Side-chain replacements in an antibody Fv modelled against ribosomal protein bS6

The target is the small ribosomal subunit protein bS6 from Candidatus Desantisbacteria.

Target sequence: MLRNYECVLVLDVVATDEEKEGIIQKIKEMLIQNQGEIEKVEEWGKRALAYSIKKKNEGNYLWLALKGNPELVKDMESYLKLNERILRHLILTRKVPAKIKIQKVKPKEMSANEQR

Starting Fv, with each chain numbered sequentially: VH: QVQLVESGGGVVQPGRSLRLSCAASGFIFRVFDMHWVRQAPGKGLEWVALISYNSGNIYYADSVKGRFTISRDNSKNTVYLQVNTLRAEDTALYYCARNNPFVPSYDRGSLAYWGQGTLVTVSS VL: QSVLTQPPSVSAAPGQMVTISCSGSSSNIGSNGVSWYQHLPGTAPKLLIYDNNNRRSGIPDRFSGSKSGTSVTLGITGLQTGDEADYYCGTWDSSSNTAVFGGGTKLTVL

Folding the sequences together gives this model.
Amino acid sequence: MLRNYECVLVLDVVATDEEKEGIIQKIKEMLIQNQGEIEKVEEWGKRALAYSIKKKNEGNYLWLALKGNPELVKDMESYLKLNERILRHLILTRKVPAKIKIQKVKPKEMSANEQR
Amino acid sequence: QVQLVESGGGVVQPGRSLRLSCAASGFIFRVFDMHWVRQAPGKGLEWVALISYNSGNIYYADSVKGRFTISRDNSKNTVYLQVNTLRAEDTALYYCARNNPFVPSYDRGSLAYWGQGTLVTVSS
Amino acid sequence: QSVLTQPPSVSAAPGQMVTISCSGSSSNIGSNGVSWYQHLPGTAPKLLIYDNNNRRSGIPDRFSGSKSGTSVTLGITGLQTGDEADYYCGTWDSSSNTAVFGGGTKLTVL
Repeated sequence: MLRNYECVLVLDVVATDEEKEGIIQKIKEMLIQNQGEIEKVEEWGKRALAYSIKKKNEGNYLWLALKGNPELVKDMESYLKLNERILRHLILTRKVPAKIKIQKVKPKEMSANEQR
Repeated sequence: QVQLVESGGGVVQPGRSLRLSCAASGFIFRVFDMHWVRQAPGKGLEWVALISYNSGNIYYADSVKGRFTISRDNSKNTVYLQVNTLRAEDTALYYCARNNPFVPSYDRGSLAYWGQGTLVTVSS
Repeated sequence: QSVLTQPPSVSAAPGQMVTISCSGSSSNIGSNGVSWYQHLPGTAPKLLIYDNNNRRSGIPDRFSGSKSGTSVTLGITGLQTGDEADYYCGTWDSSSNTAVFGGGTKLTVL
């Protein structure tokens, strides 16, 4: 059963374009394994962080709308936690497909508790 | 570094066939849709064909349907274009292109990386 | 005959600004994201803009894109002689299940 997800990634601002694309390629591999796809990608740009994460005071925000089976989340969590260029990530379930214009998860203060 | 290297072009008579190849490296080939796009001398770009990452979706421009066949071998990181029953209007530089990873797979019209092209000349 | 309509040429002096239009229909531009490509003589086409207004990484912010209905526009500010090239819009056409390009626009920097 396919489900809709949102994923917010906070990247180290030093991540190269090749590293950013590499992250997307790995997510696409996991989507293939989980009968999914990327429905939309938005670059929200560089933003100051409300508090330091891994001694960084800013990050590049990337938002993805995804579709996949429930195992997608487990696979993504495992990968995203290990990537040194990803300062923080958040994956949420959505009720509507991304290609319908909907209210996005705002870039907001992401607490350490939300990273658990 | 992403690389796409086309080969197999040449000079052929009308009615003959060629097989074009595009060797890919520097990216995870098996997750990307691949395209062929051509440019005739003095003309603009013309899209030719698309094959999805798993060969499950294949589309052609009307100008080549029934004559051209796109295929891929994910174990060799290669996409092919079999060009049959060639006509003078098929004379063009043929580019291989990879889709844009920052768009959804169903939004198939964004081509992020292109090769240098291989020239096909159809003349008598 | 291109499915998408672009002006055949535009020109402006260095430092100035130009816009390049691209018109289509509800089945292509109206339904799908549009990309812009720069094609310099002797090189492969280069993706500049995707999904109407997203700059590809490494493209200067003097390049911009916008969409209104079934038309899109590429804007280039602070023109440089190196911007002299052919520019193409491209998108997917959902009615024919094909990718389509505009006829191209030659930019001359005088």

The structures and binding outcomes described here all come from computational prediction, and none has been measured.

Trial 1. Heavy-chain Y106F and light-chain Y50N are introduced together into the starting design, which serves as the first parent. Y106, in CDR-H3, lies against the target's strand residues E37 and E39 and forms a hydrogen bond with the E39 backbone, while the framework residue Y50 is hydrogen-bonded to the target's E43. The pair is predicted to be strongly deleterious, and the parent is retained. The variant cannot be placed reliably on the target. Both replacements remove a tyrosine hydroxyl and one also removes a ring, so lost anchoring along the strands is plausible, but their effects cannot be separated.

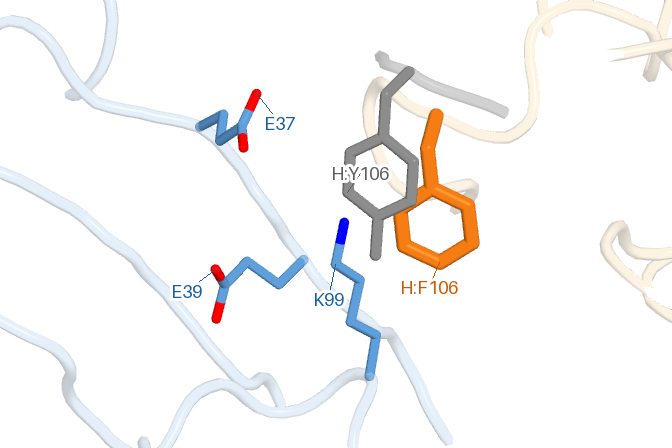
Heavy-chain Y106F is overlaid on the parent's pose near target E37, E39 and K99, with the old side chain in gray, the new one in orange and target residues in blue. These views use one predicted model apiece and draw its polar contacts as dashes; the text goes by what most predictions agree on, which may be fewer bonds.

Trial 2. The replacement V31D puts a carboxylate in heavy-chain CDR-H1, where valine rests on K28, E29 and I32 of the target's helical surface. Its predicted effect is neutral, and it is not adopted. The Fv shifts, and D31 forms a salt bridge with target K26 and a backbone hydrogen bond with Q25, but it also presses against the like-charged E29. Heavy-chain Y53, N99 and P101 gain contacts, whereas I28 loses its hold on target Q25 and E29. These gains and losses appear to cancel.

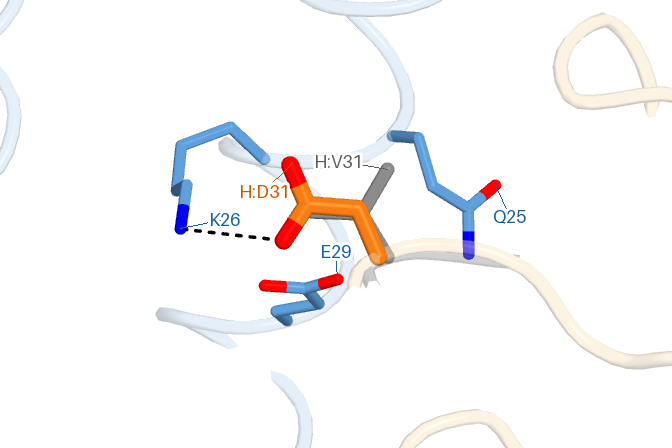
Heavy-chain V31D is shown with target Q25, K26 and E29, the parent being overlaid on the variant's pose.

Trial 3. Heavy-chain I28, also in CDR-H1, is replaced in I28K. The isoleucine packs against target Q25 and E29, and its backbone is hydrogen-bonded to Q25. The modelled interaction gets much weaker, so isoleucine stays. In a shifted pose, the lysine preserves these contacts and adds a salt bridge to E29, while heavy-chain P101 reaches target I24. The contacts do not explain the loss, which shows that an added charge pair is no guarantee of a better design.

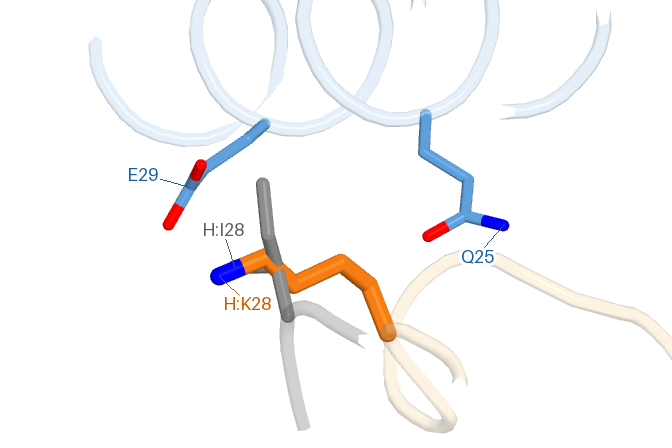
Heavy-chain I28K is shown beside target Q25 and E29.

Trial 4. Heavy-chain F32I exchanges an aromatic ring in CDR-H1, which lies against target Q25, for a branched aliphatic side chain. The replacement is predicted to be neutral, leaving the parent in place. Isoleucine still meets Q25, and a shift in pose brings heavy-chain V31 against that glutamine and light-chain R56 into a salt bridge with target E21. Covering Q25 from this position evidently does not require a ring.

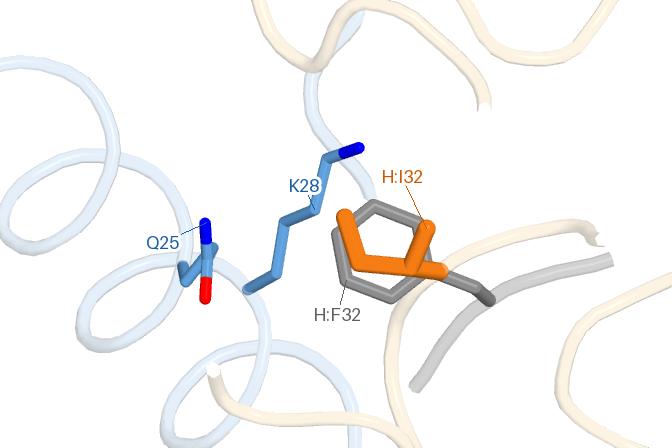
Heavy-chain F32I is shown with target Q25 and K28.

Trial 5. In heavy-chain F27Y, a hydroxyl is added to a CDR-H1 phenylalanine that only grazes target Q25. The modelled interaction is essentially unchanged, and the replacement is set aside. Tyrosine is just as marginal a contact, although heavy-chain S105, in another loop, gains a hydrogen bond to the backbone of target I38. Position 27 probably lies too far to the edge of the interface for the hydroxyl to matter.

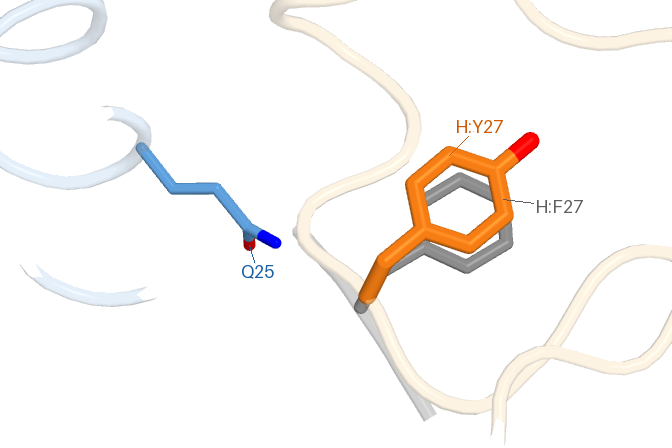
Heavy-chain F27Y is shown near target Q25.

Trial 6. At the base of CDR-H3, heavy-chain R98 forms a salt bridge with target E21, and R98K keeps the positive charge on a shorter side chain. This is computed to be neither favorable nor unfavorable, and arginine is kept. The lysine makes no persistent contact with the target, while heavy-chain F32 gains packing against target K28. The salt bridge thus seems dispensable, either because it contributes little or because the new packing compensates.

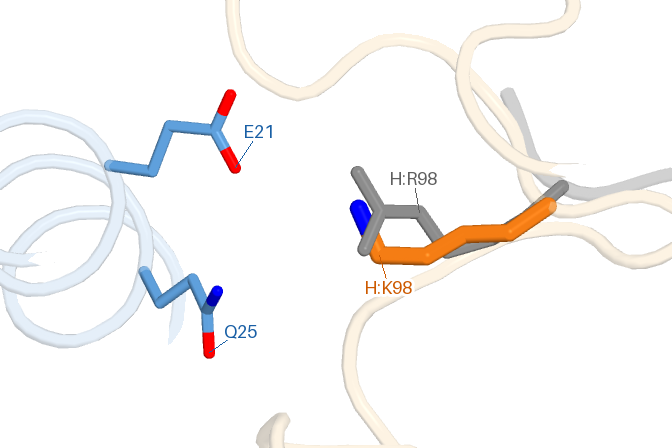
Heavy-chain R98K is shown with target E21 and Q25.

Trial 7. Light-chain Y50E substitutes glutamate for the framework tyrosine that is hydrogen-bonded to target E43. The replacement is predicted to be deleterious and is rejected. Glutamate finds no lasting partner on the target, and a new hydrogen bond from the backbone of heavy-chain P101 to target K28 does not make up the difference. A likely cause is that a large neutral ring has given way to a negative charge facing an acidic part of the target.

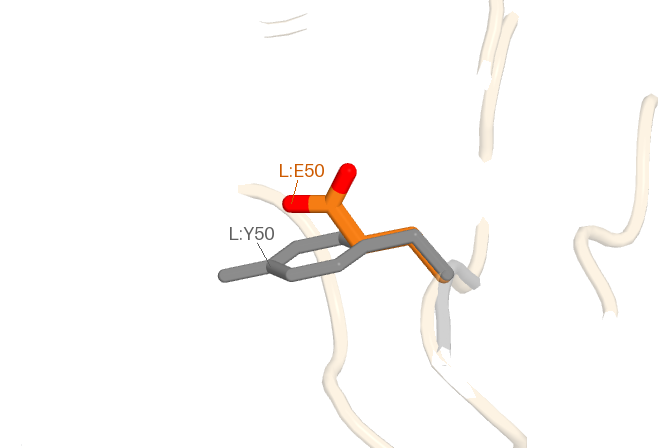
Light-chain Y50E is shown with the parent overlaid on the variant's pose, and no target residue is near enough to be drawn.

Trial 8. The CDR-H2 tyrosine that rests on target I32 is exchanged for a smaller ring in heavy-chain Y53H. The prediction is neutral, so the parent stands. Histidine maintains the contact with I32. As the pose shifts, heavy-chain S105 forms hydrogen bonds to the backbone of target I38, including one from its own backbone, but heavy-chain F102 comes away from target I24. Either ring seems adequate to cover I32, and the changes elsewhere may offset each other.

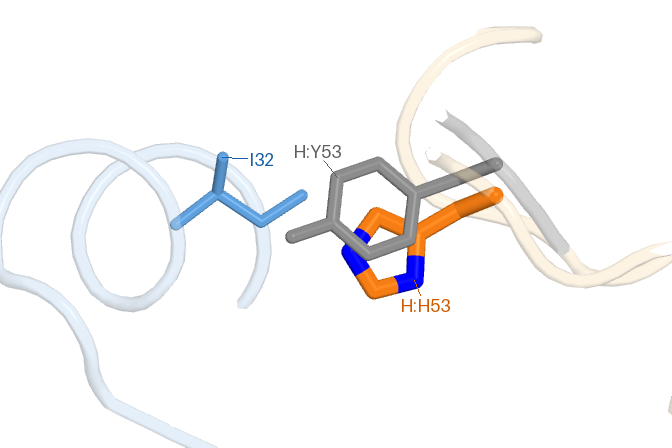
Heavy-chain Y53H is shown against target I32.

Trial 9. Light-chain Y50W places a larger aromatic residue where tyrosine bonds to target E43. The modelled interaction is about as strong as before, and tyrosine is retained. Tryptophan only brushes E43, so the hydrogen bond can apparently be lost at little cost. Taken with trial 7, this suggests that aromatic bulk, or the absence of negative charge, matters more here than the bond itself.

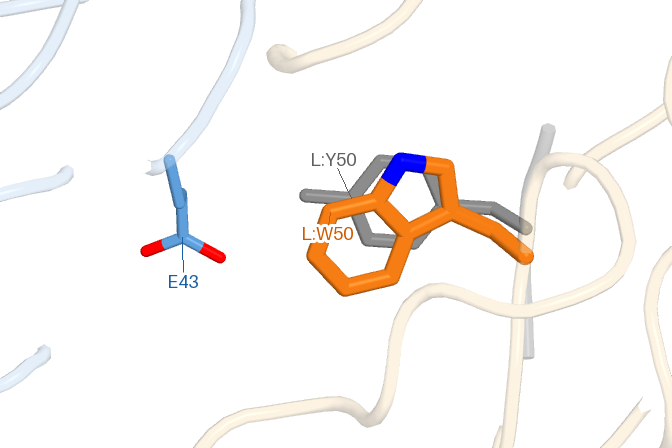
Light-chain Y50W is shown beside target E43.

Trial 10. Heavy-chain F102D replaces the CDR-H3 phenylalanine that packs against I24 on the target's helical surface. It is computed to be highly unfavorable and is discarded. No dependable pose is obtained. Aspartate presumably fails to cover the nonpolar I24, and it would bring a negative charge, costly to strip of water, into the neighborhood of target E21.

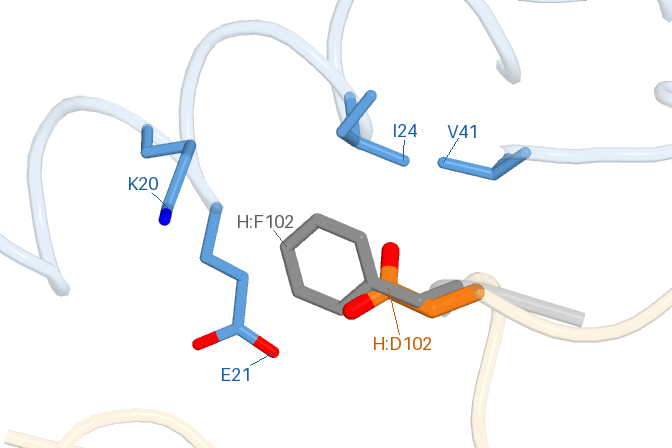
Heavy-chain F102D is overlaid on the parent's pose among target K20, E21, I24 and V41.

Trial 11. Two heavy-chain replacements, I28F and P101S, are combined. I28 contacts target Q25 and E29, and P101, in CDR-H3, lies against target E21. Together they are predicted to be strongly deleterious, and neither is kept. The position of the Fv on the target becomes uncertain. Phenylalanine could crowd the helix, and serine could loosen a loop that proline restrains, but the trial does not distinguish these possibilities.

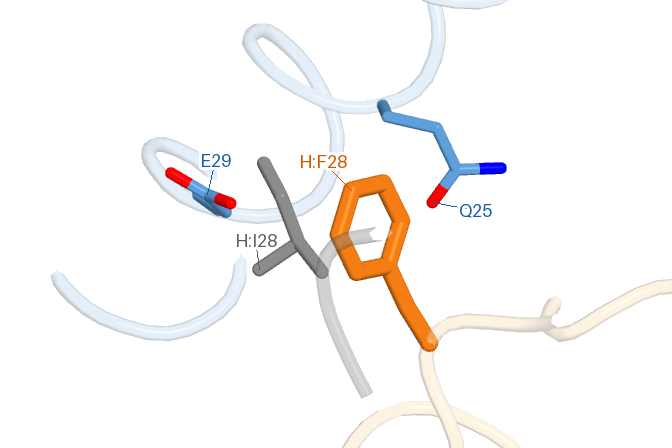
Heavy-chain I28F is shown with target Q25 and E29.

Trial 12. Heavy-chain I28H, made alone, sets an imidazole ring where isoleucine packs on target Q25 and E29. The modelled interaction becomes far weaker, and the parent is again retained. The pose shifts, with histidine keeping both contacts to Q25 but trading packing on E29 for a hydrogen bond, and heavy-chain P104 reaching target K40. As with lysine, a new polar interaction accompanies a poorer result. The site may prefer a compact nonpolar side chain, although the contacts alone do not account for so large a loss.

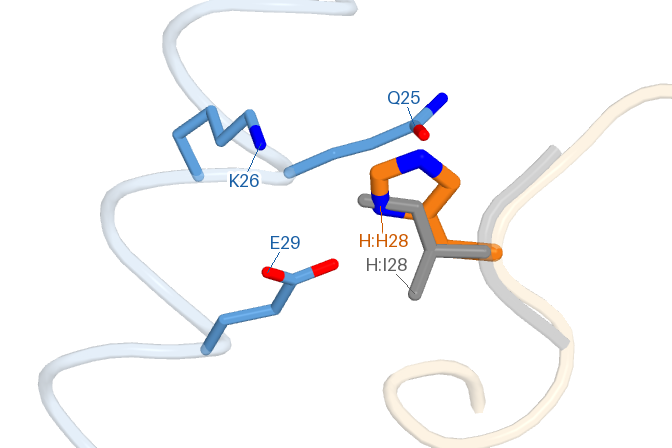
Heavy-chain I28H is shown with target Q25, K26 and E29.

Trial 13. Heavy-chain F102Y adds a hydroxyl to the CDR-H3 ring that sits on target I24. The replacement is predicted to be beneficial, and this variant becomes the parent. Tyrosine keeps the I24 contact and also packs against the target's strand residues V41 and E43. It probably helps by spanning helix and strand, preserving the nonpolar cover that aspartate could not supply while presenting a polar tip near E43.

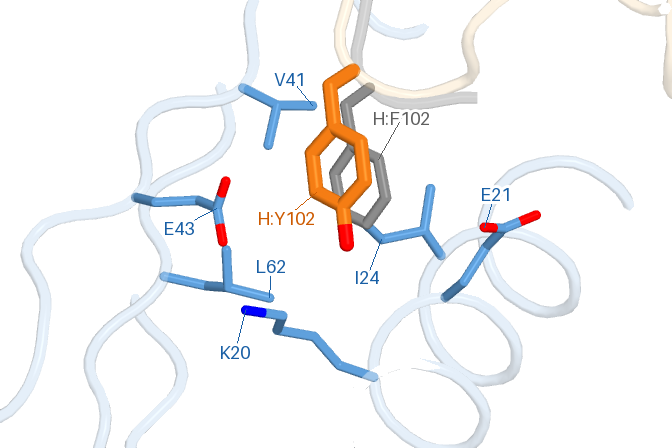
Heavy-chain F102Y is shown among target K20, E21, I24, V41, E43 and L62.

Trial 14. Heavy-chain V31W and P101S are made in the new parent. V31 lies on target K28, E29 and I32, and P101 on target E21. The combination is computed to be very unfavorable and is dropped. The variant has no well-defined pose. Tryptophan may be too large for a site so close to the helix, but P101S was also present when the pose was lost in trial 11, so either replacement could be responsible.

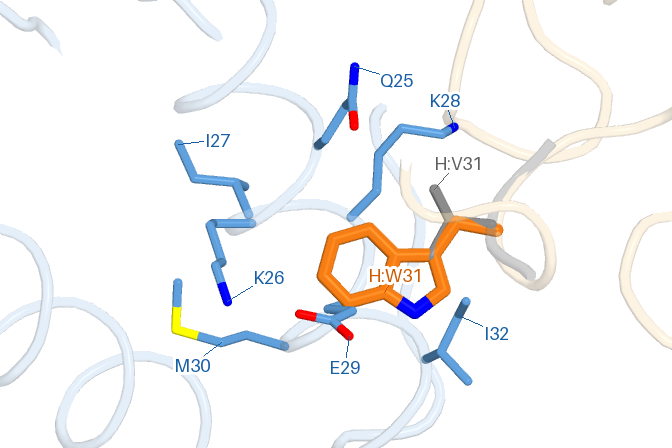
Heavy-chain V31W is overlaid on the parent's pose beside target Q25 to M30 and I32.

Trial 15. Heavy-chain Y53H is paired with heavy-chain P101V, altering the residues that touch target I32 and E21, respectively. The modelled interaction gets stronger, and both replacements enter the parent. H53 remains on I32, while V101 contacts target I24 and K28 as well as E21. A branched nonpolar side chain suits the surface formed by I24 and the aliphatic stems of its charged neighbors. This wider packing may underlie the gain, since Y53H was neutral in an earlier parent, but P101V is not tested alone and the improvement belongs to the pair.

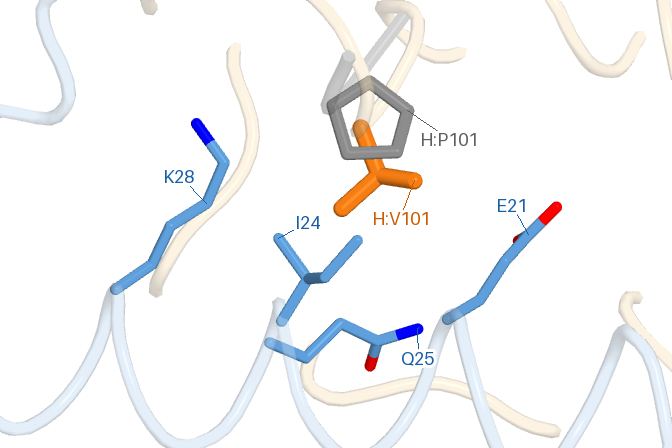
Heavy-chain P101V is shown with target E21, I24, Q25 and K28.

Trial 16. Adjacent CDR-H1 residues are changed by heavy-chain R30F and V31L. R30 packs against target E29 and forms a salt bridge with it, and V31 covers target K28, E29 and I32. The predicted effect is strongly deleterious, so the parent is unchanged. F30 scarcely reaches E29, and L31 exchanges I32 for Q25. Heavy-chain I28 loses its packing on target Q25, K26 and E29, although light-chain Y50 recovers a hydrogen bond to E43 that the parent had lost. The missing salt bridge and the disturbed seating of the loop are both plausible causes.

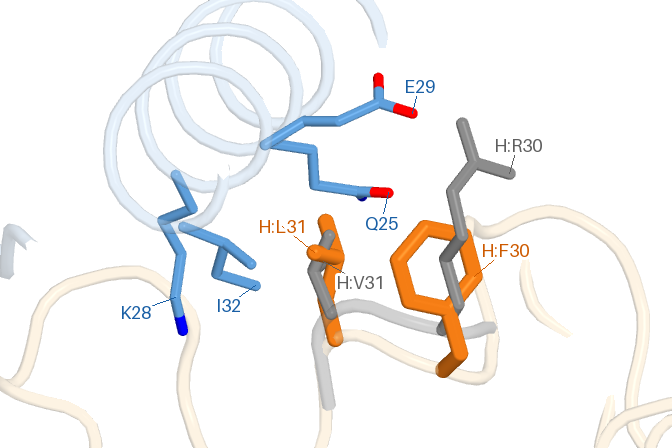
Heavy-chain R30F and V31L are shown with target Q25, K28, E29 and I32.

Trial 17. Heavy-chain Y106K replaces a CDR-H3 tyrosine that, in the current parent, packs only against target E37. The replacement is computed to be favorable and is carried forward. Lysine itself has no stable contact with the target, but the neighboring S105 forms hydrogen bonds to the backbone of target I38, and light-chain Y50 bonds to E43. Removing the ring may let the loop settle against the strand, and a positive charge may suit the acidic E37 and E39 from a distance. The explanation is tentative, because S105 also bonded to I38 in the neutral trials 5 and 8.

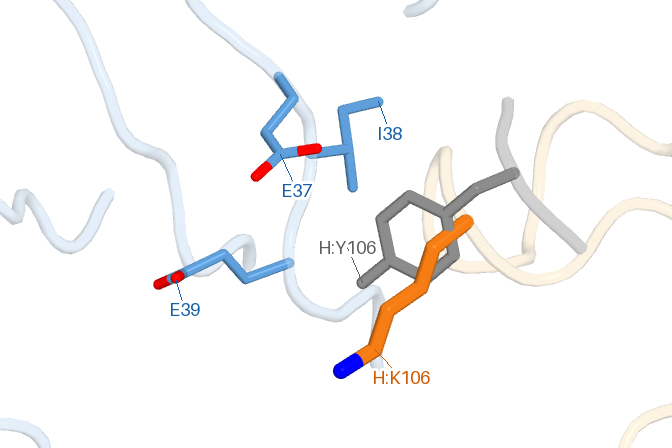
Heavy-chain Y106K is shown near target E37, I38 and E39.

The best design is the product of trial 17, carrying heavy-chain Y53H, P101V, F102Y and Y106K with an unaltered light chain. Its modelled interaction is far stronger than that of the starting design, and its interface is predicted with confidence.

Final sequence: VH: QVQLVESGGGVVQPGRSLRLSCAASGFIFRVFDMHWVRQAPGKGLEWVALISHNSGNIYYADSVKGRFTISRDNSKNTVYLQVNTLRAEDTALYYCARNNVYVPSKDRGSLAYWGQGTLVTVSS VL: QSVLTQPPSVSAAPGQMVTISCSGSSSNIGSNGVSWYQHLPGTAPKLLIYDNNNRRSGIPDRFSGSKSGTSVTLGITGLQTGDEADYYCGTWDSSSNTAVFGGGTKLTVL

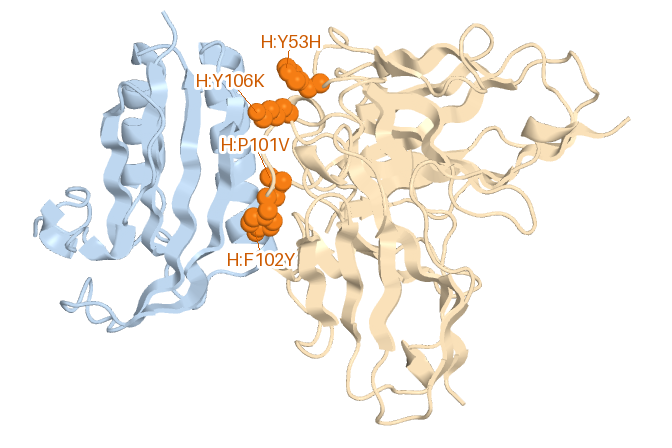
The final complex is shown with the target in pale blue, the Fv in pale orange and the side chains that differ from the start as orange spheres.

Against this target, the predictions favor a binder that covers the helical surface from K20 to I32 and also engages the adjoining strands. Around target I24, they favor valine at heavy-chain 101, adopted together with H53, and tyrosine at 102, which in the final model touches target K20, E21, I24 and E43. The surface from target Q25 to I32 is carried by the compact nonpolar heavy-chain I28 and V31, with R30 paired to E29, phenylalanine or isoleucine at 32, and tyrosine or histidine at 53. Heavy-chain R98 and Y113 meet target E21, although lysine serves about as well at 98.

Along the strands, heavy-chain P104 lies on target E39, S105 bonds to the I38 backbone, and lysine is preferred to tyrosine at 106. The light chain contributes an aromatic residue at 50 near target E43 and a hydrogen bond from S57 to target D17. The predictions disfavor aspartate at heavy-chain 102, glutamate at light-chain 50, and lysine or histidine at heavy-chain 28, even though the last two offer new polar bonds. Bulkier residues at heavy-chain 28 and 31, phenylalanine at 30, serine at 101, and Y106F with light-chain Y50N also call for caution, though these fared poorly only as pairs.